The target was the cell filamentation protein Fic from Pseudomonadota, or possibly a single domain of it.

Target sequence: MLDAVENTSVWTCRKIKAIVGLMEETINNVKAKLPKVYSRELIELLFVQPYCRIVNLVDEGIAKRQTASEYLKKLVSENILKEIEVGREKIYINIRFCEPKKLQDVKLS

Starting nanobody (VHH): EVQLVESGGGVVQPGGSLRLSCVASRITFSFTIYAWYRQTPGNQRDWLATIFFSGSKRYADSVKGRFTVSRDNAKNTVYLQMNSLRPEDTALYYCRDIRYGYWGQGTLVTVSS

Backbone model:
């Protein structure tokens, strides 16, 4: 379902430049507040997708399932991510990059 | 829209090597994450390797030490070097752009004696 809604043409060079700055700020924030959670790979993943699930961290080799869940919970507690339930699944949205209403604004066809 | 075209598949004997390529056609190649997957008939796609836009790499245990992922941003190409191939590596191999979620059409690898 989520893969059926996509805005590929909006991802332009301008948005990419903003993402780099936000990513650097997030790196510094996570290193300071959650040094045990931090990895470059984790932050990269948070900024290349509008949202992620526990399985995305597992499938990209960031962490095993229980540790991935703990990382996401800690990132939520620091207001870096927001947890939203969609059906039976939890998704995690990068607040600096994508707000919940932007997810709702994604057009379904 | 990202278009991904895999190539380099073929028939190889056990113990052999192949190098797969995935050419991406988008301006933002360097600012994304790519992954390789494979699929056998009747099964879900299995994750194999991920290359992050910083160059960091992660591998599934089943291929660690045998497969190497790499990227050449100047050529908009991601590679999968597969060594010490086994019959169970026979599959359709896909690259994926994690940012947009697009898949290539796949390239077939057959490992048989």
């Amino acid at each position: 379902m989520l893969d059926a809604v996509e805005n590929t043409s909006v991802w332009t060079c301008r948005k990419i430049k903003a993402i780099v700055g936000l990513m650097e700020e997030t790196i510094n924030n996570v290193k300071a507040k959650l040094p045990k959670v931090y990895s470059r790979e984790l932050i990269e993943l948070l900024f290349v997708q509008p949202y992620c699930r526990i399985v995305n961290l597992v499938d990209e080799g960031i962490a095993k399932r229980q540790t991935a869940s703990e990382y996401l919970k800690k990132l939520v507690s620091e207001n870096i991510l927001k947890e939203i339930e969609v059906g039976r699944e939890k998704i995690y949205i990068n607040i600096r990059f994508c707000e919940p209403k932007k997810l709702q604004d994604v057009k379904l066809s | 829209e990202v278009q991904l075209v895999e190539s380099g598949g073929g028939v190889v004997q056990p113990g052999g090597s192949l190098r797969l390529s995935c050419v991406a056609s988008r301006i933002t190649f360097s600012f994304t994450i790519y992954a390789w997957y494979r699929q056998t008939p009747g099964n879900q796609r299995d994750w194999l390797a991920t290359i992050f836009f910083s160059g960091s790499k992660r591998y599934a245990d089943s291929v660690k030490g045998r497969f190497t992922v790499s990227r050449d941003n100047a050529k908009n190409t991601v590679y999968l070097q597969m060594n010490s191939l086994r019959p169970e590596d026979t599959a359709l191999y896909y690259c994926r752009d994690i940012r947009y979620g697009y898949w290539g059409q796949g390239t077939l690898v057959t490992v048989s004696s």

The site was mostly helical, with a greasy stretch (target I16, I19, V20, M23, L45, F47 and V48) beside an acidic one (E41, E44, D59 and E60), and loop residues Q49, G61 and I62 nearby. Numbering runs sequentially along each chain, with no antibody scheme. Every structure and binding outcome here was computed, not measured. Each design was built from and compared with the best one so far, called the reference, which at first was the starting nanobody.

## Design 1

The I27→W/T50→I/R99→S variant was predicted to bind less tightly than the reference. It could not be placed reliably on the target. Binder T50 had hydrogen-bonded to target E60, which an isoleucine side chain cannot do, and binder R99 had rested against target V48, a long reach for serine. Binder I27 had made no lasting contact. Any of these changes could have been responsible.

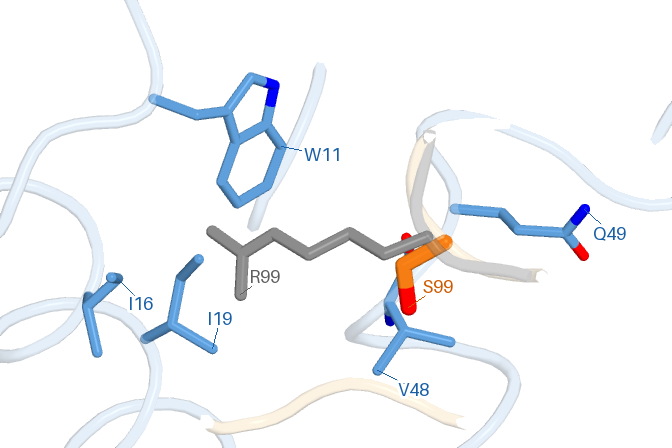
R99→S laid onto the reference pose near target V48 and Q49, with the old side chain gray, the new one orange and target residues blue. The close-ups each come from a single predicted structure, whose polar contacts are dashed; the text counts only contacts that most of the models share.

## Design 2

I33→T/F52→I was expected to lower affinity sharply. Binder I33 in CDR1 had nestled against target E44, L45 and V48, while F52 in CDR2 had covered E41, E44 and I62. The variant had no dependable pose. Both replacements were smaller, and threonine was more polar too, so lost nonpolar coverage was a plausible cause.

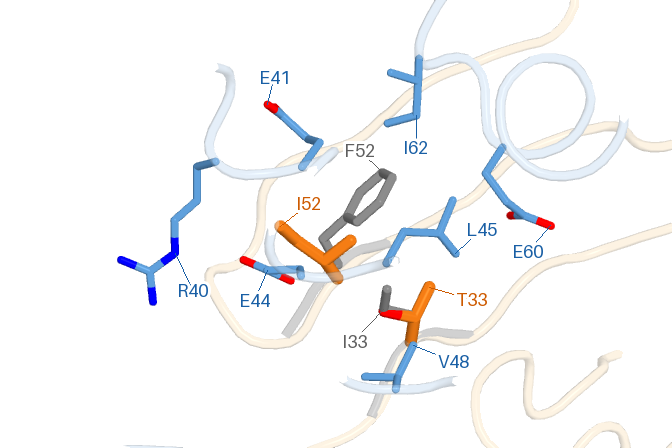
F52→I and I33→T laid onto the reference pose among target E41, E44, L45, V48 and I62.

## Design 3

With R58→N/I98→Y in the binder, predicted affinity fell. Binder R58 had formed a salt bridge with target E41 and a hydrogen bond to the G61 backbone, whereas the shorter, neutral N58 bonded only to the E60 backbone. In CDR3, Y98 still touched target E60 but gave up I98's contact and backbone hydrogen bond with Q49. Binder Y37 also lost its bond to E60, and F52 came off I62. Removing a positive charge from this acidic surface probably hurt, though both positions lost interactions.

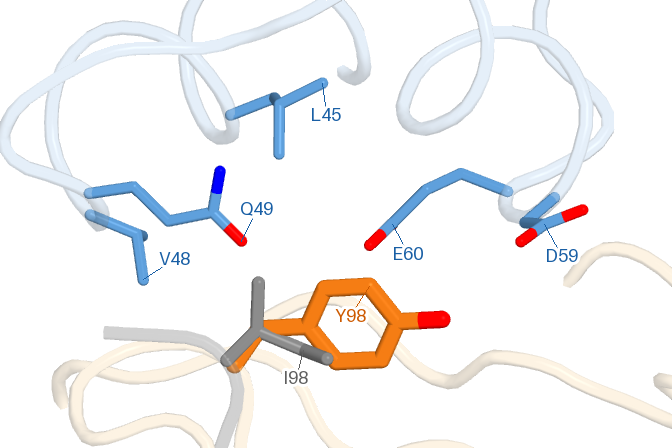
I98→Y with target V48, Q49 and E60.

## Design 4

Going by the prediction, F53→Y/S56→R may well have bound far less tightly than the reference. Binder F53 had lain against target M23, E44 and V48, with its backbone bonded to E44, and S56 had hydrogen-bonded to E41. No trustworthy pose emerged. The tyrosine hydroxyl may have been unwelcome in a largely greasy spot, or arginine may have been too long for a place serine already filled.

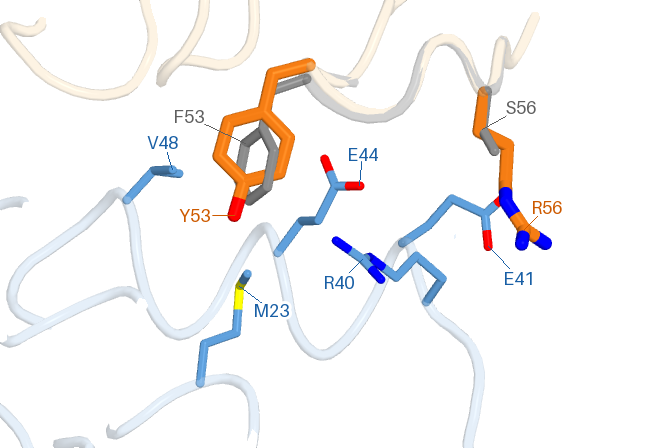
F53→Y and S56→R laid onto the reference pose near target M23, E41, E44 and V48.

## Design 5

The computed outcome for T28→F/F31→W/F53→Y was strongly negative for binding. Binder T28 had only grazed target I16, and F31 had sat on I16 and I19. All the changes added bulk facing the hydrophobic stretch, and the model could not settle on a pose. Crowding seemed a reasonable guess, but no single change could be blamed.

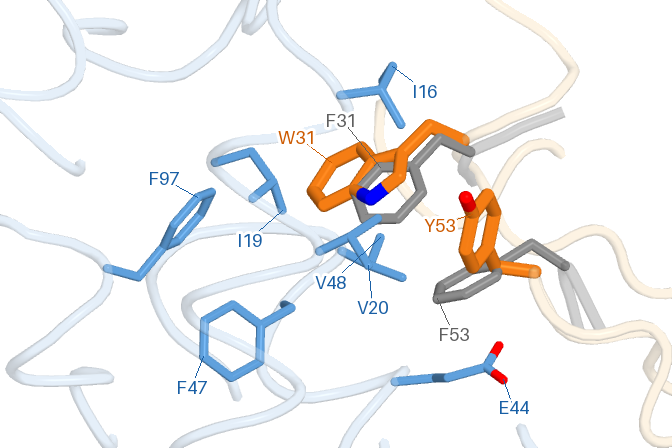
F53→Y and F31→W with target I16, I19, V20, E44 and V48.

## Design 6

The S56→R/R58→Y variant was predicted to bind much less tightly than the reference. Both binder positions had engaged target E41, S56 through a hydrogen bond and R58 through a salt bridge. The variant kept an arginine in the area but had no reliable placement, which suggested that the charge needed the right geometry as well as an acidic neighbor.

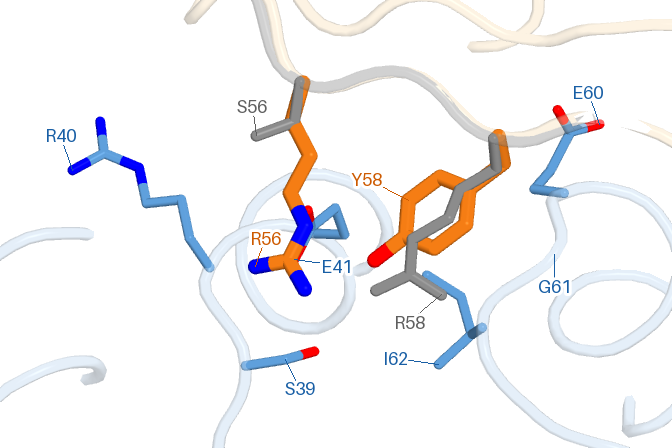
R58→Y and S56→R laid onto the reference pose beside target E41, G61 and I62.

## Design 7

F53→M was expected to raise affinity. Binder M53 kept the backbone hydrogen bond to target E44 and the contacts with E44 and V48, although it no longer reached M23 in this model. Since nothing was added, the contacts did not explain the gain. Perhaps a flexible nonpolar chain fitted the helical surface more comfortably than a rigid ring. This became the reference, and M53 was carried forward.

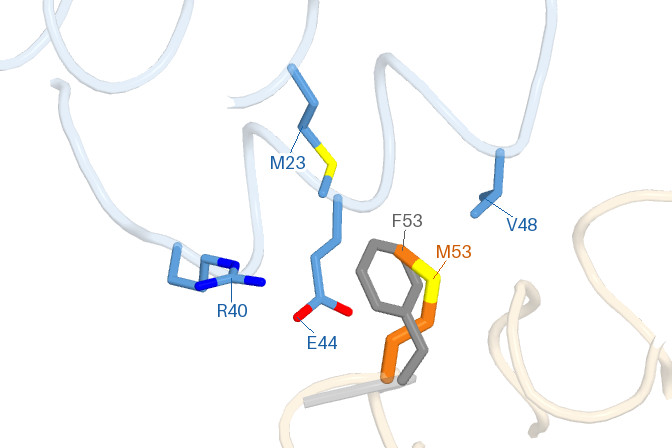
F53→M with target M23, E44 and V48.

## Design 8

When T50→K/S56→R went into the binder, predicted affinity dropped steeply. Binder T50 and S56 had been short hydrogen-bond partners for target E60 and E41. Positive charges opposite those glutamates looked attractive on paper, yet no credible pose resulted. The long side chains may simply have lacked room.

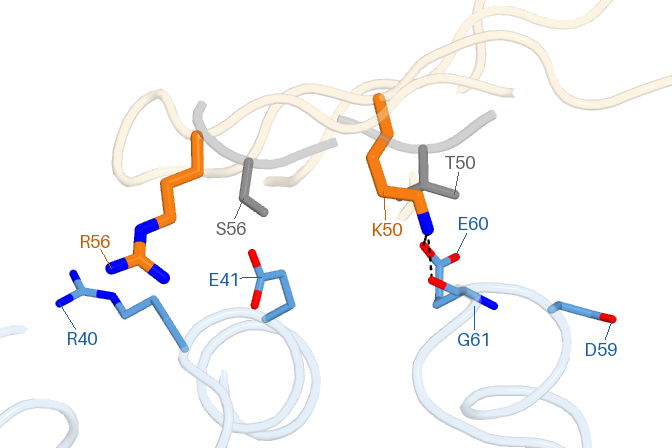
T50→K and S56→R with target E41, D59 and E60.

## Design 9

Taken alone, S54→G looked likely to bind less tightly than the reference in the prediction. Binder S54 had hydrogen-bonded to target E44 through both backbone and side chain, while G54 kept no lasting contact. The pose shifted, binder Y37 lost its bond to target E60, and I98 no longer lay against Q49. Glycine may have loosened CDR2 enough to disturb the rest of the interface.

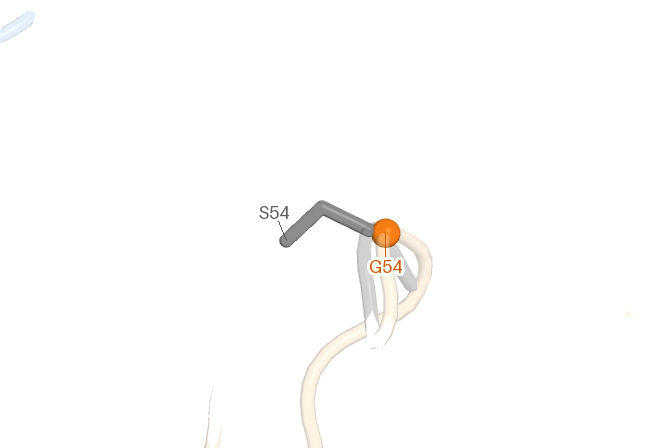
S54→G, with the old binder laid onto the new pose and no target residue close enough to be drawn.

## Design 10

For I33→L/S54→Y, the computed effect on binding was roughly flat. Binder L33 kept target L45 and V48 but let go of E44. Y54 traded serine's hydrogen bonds for a surface against target M23, R40 and E44. Binder F31 picked up V20, while Y37's bond to E60 and T50's close fit against it were lost. New packing may have offset the lost interactions, and the reference stayed as it was.

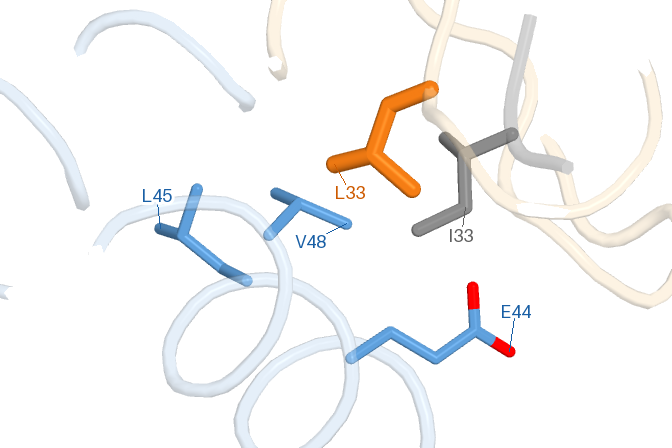
I33→L with target E44, L45 and V48.

## Design 11

The M53→K variant was predicted to bind far less tightly than the reference. Binder M53 had lain against target E44 and V48, and with lysine the pose became unreliable. The two side chains are similar in length and flexibility, so charge was the likely problem. Even with E44 next door, this spot seemed to favor a nonpolar group.

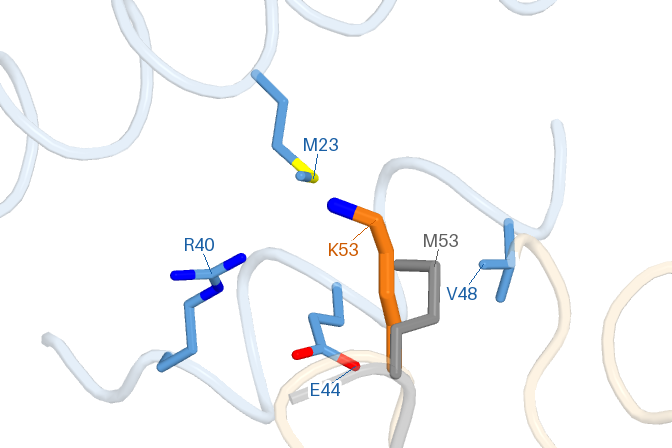
M53→K laid onto the reference pose near target M23, R40, E44 and V48.

## Design 12

F31→G/I33→F was expected to cut affinity severely. Glycine removed the binder ring that had covered target I16 and I19, and phenylalanine put a larger group where I33 had met E44, L45 and V48. The model found no convincing arrangement. A hole at one position, a clash at the other, or both could have explained it.

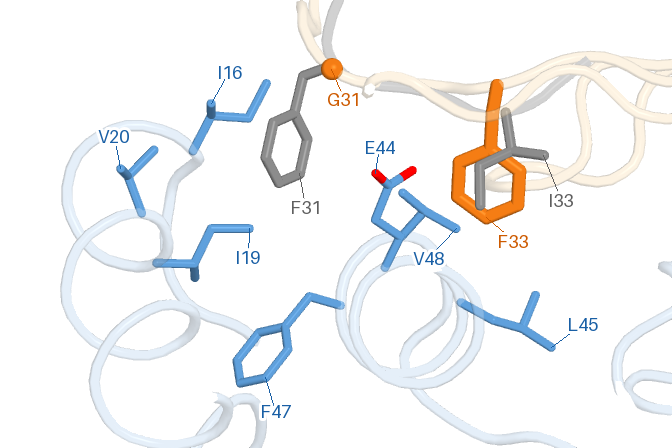
I33→F and F31→G laid onto the reference pose against target I16, I19, L45 and V48.

## Design 13

With T50→N/I98→N, predicted affinity went down. Binder N50 still hydrogen-bonded to target E60 but lost threonine's snug contact with it. N98 touched V48 and bonded to Q49 and E60, in place of isoleucine's nonpolar contacts and backbone bond. Binder Y37 lost its bond to E60. The new polar interactions apparently did not pay for the lost packing, perhaps because amides are costly to pull out of water.

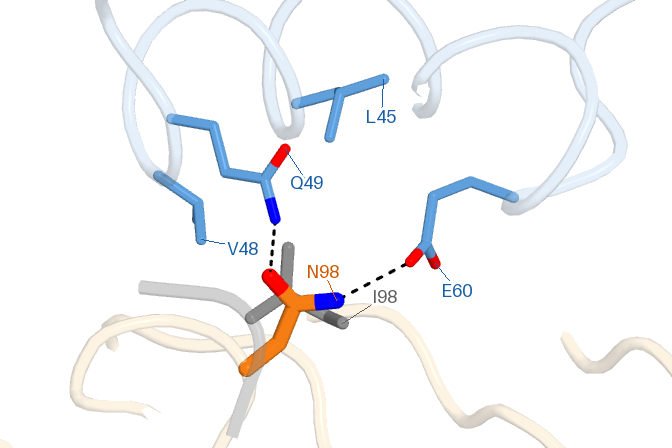
I98→N with target V48, Q49 and E60.

## Design 14

As modelled, F31→L/M53→N/I98→L may well have bound much more weakly than the reference. Binder L31 still met target I16 and I19. N53 kept the backbone bond to E44 but lost its side-chain contacts with E44 and V48. L98 kept the backbone bond to Q49 and touched E60, but no longer lay against Q49. The pose shifted, and binder T50 eased away from E60. With those backbone bonds intact, thinner packing was the likelier cause.

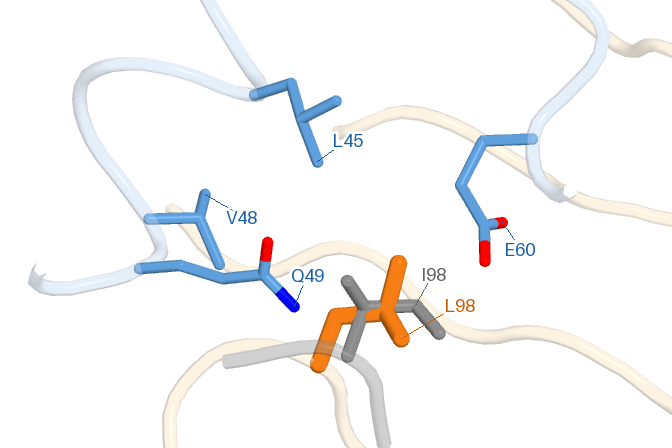
I98→L with target V48, Q49 and E60.

## Design 15

The computed outcome for I33→L/I98→T was positive for binding. Binder L33 touched target L45, V48 and E60 instead of E44, L45 and V48. T98 stayed against Q49 and E60, added V48 and hydrogen-bonded to E60. Binder F31 gained target F47, and Y37's bond to E60 was lost, so that bond appeared dispensable.

Threonine is branched at the beta carbon like isoleucine, and may have supplied a hydrogen bond while preserving a fit that tyrosine, asparagine and leucine did not. Neither change was tested alone, however. Both were carried forward in the new reference.

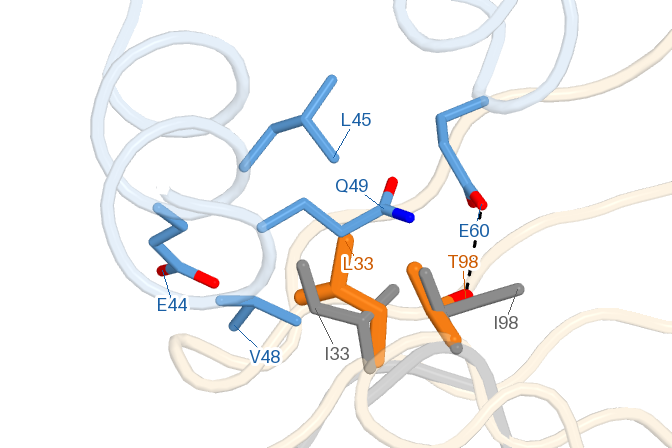
I98→T and I33→L with target L45, V48, Q49 and E60, the old binder laid onto the new pose.

## Design 16

The T32→N/K57→G/Y100→F variant was predicted to bind more tightly than the reference. Binder position 32 only brushed target V48 before and after, and positions 57 and 100 had no persistent contact in either form. Binder S54 even lost its side-chain bond to E44, and S56 sat less closely against E41. The contacts did not account for the gain, though an effect on loop shape was possible. This became the reference, with all three changes kept.

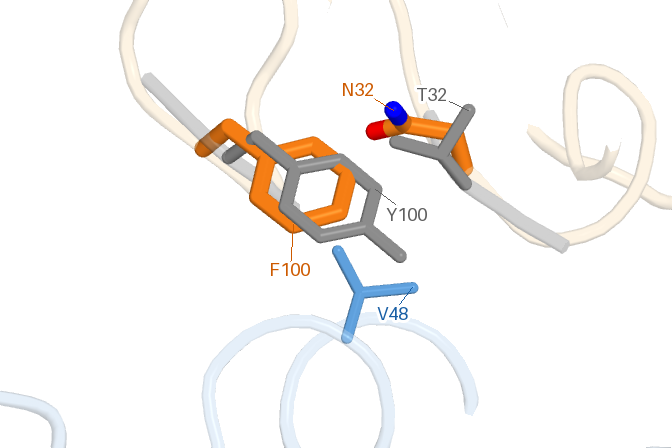
T32→N and Y100→F with target V48.

## Design 17

L33→E/F52→E/S56→M was expected to lower affinity drastically. Binder L33 had rested on target L45 and V48, F52 had covered E41, E44 and I62, and S56 had bonded to E41. The variant had no reliable pose. It replaced nonpolar groups with negative charges beside an already acidic surface and removed a hydroxyl, so repulsion and lost packing probably both contributed.

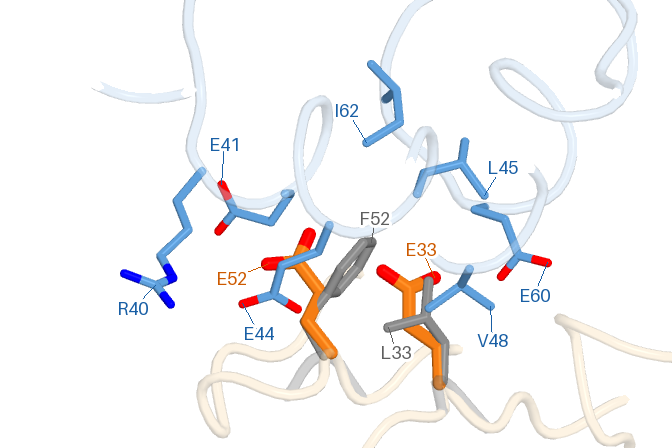
F52→E and L33→E laid onto the reference pose among target E41, E44, L45, V48 and E60.

## What the target favored

The best overall was design 16, which carried T32→N/I33→L/F53→M/K57→G/I98→T/Y100→F relative to the start. It was predicted to bind far better than the starting nanobody, and its interface was modelled with confidence.

Final sequence: EVQLVESGGGVVQPGGSLRLSCVASRITFSFNLYAWYRQTPGNQRDWLATIFMSGSGRYADSVKGRFTVSRDNAKNTVYLQMNSLRPEDTALYYCRDTRFGYWGQGTLVTVSS

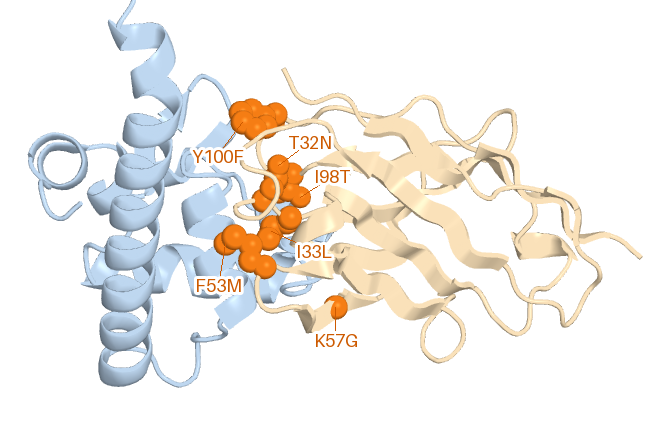
The whole final complex, with the target pale blue, the binder pale orange and side chains that differ from the start as orange spheres.

On the greasy stretch, the predictions favored well-fitted nonpolar side chains. Binder F31 ended up across target I16, I19, V20, F47 and V48, with T28 against I16 and R99 against V48. An aliphatic residue at binder 33 covered L45 and V48. Methionine was preferred at binder 53, where it finally touched M23 and E44, and it was the only gain traced to a single change.

On the acidic stretch, they favored keeping compact hydroxyl residues, with binder T50 and T98 bonding to target E60 and S56 to E41. Binder R58 supplied the salt bridge to E41 and bonded to the G61 and I62 backbone. F52 covered E41, E44 and I62, and framework W47 lay along D59, E60 and G61. The backbones of binder 53 and 54 held E44, and that of 98 held Q49.

The clearest things to avoid were lysine at binder 53 and glycine at 54, each predicted to be unfavorable on its own. Designs with long basic residues at 50 or 56, acids at 33 and 52, or replacements for F31, F52 or R58 also fared poorly, though always alongside other changes. Overall, the predictions favored close nonpolar fit and short, well-placed hydrogen bonds over added bulk or extra charge.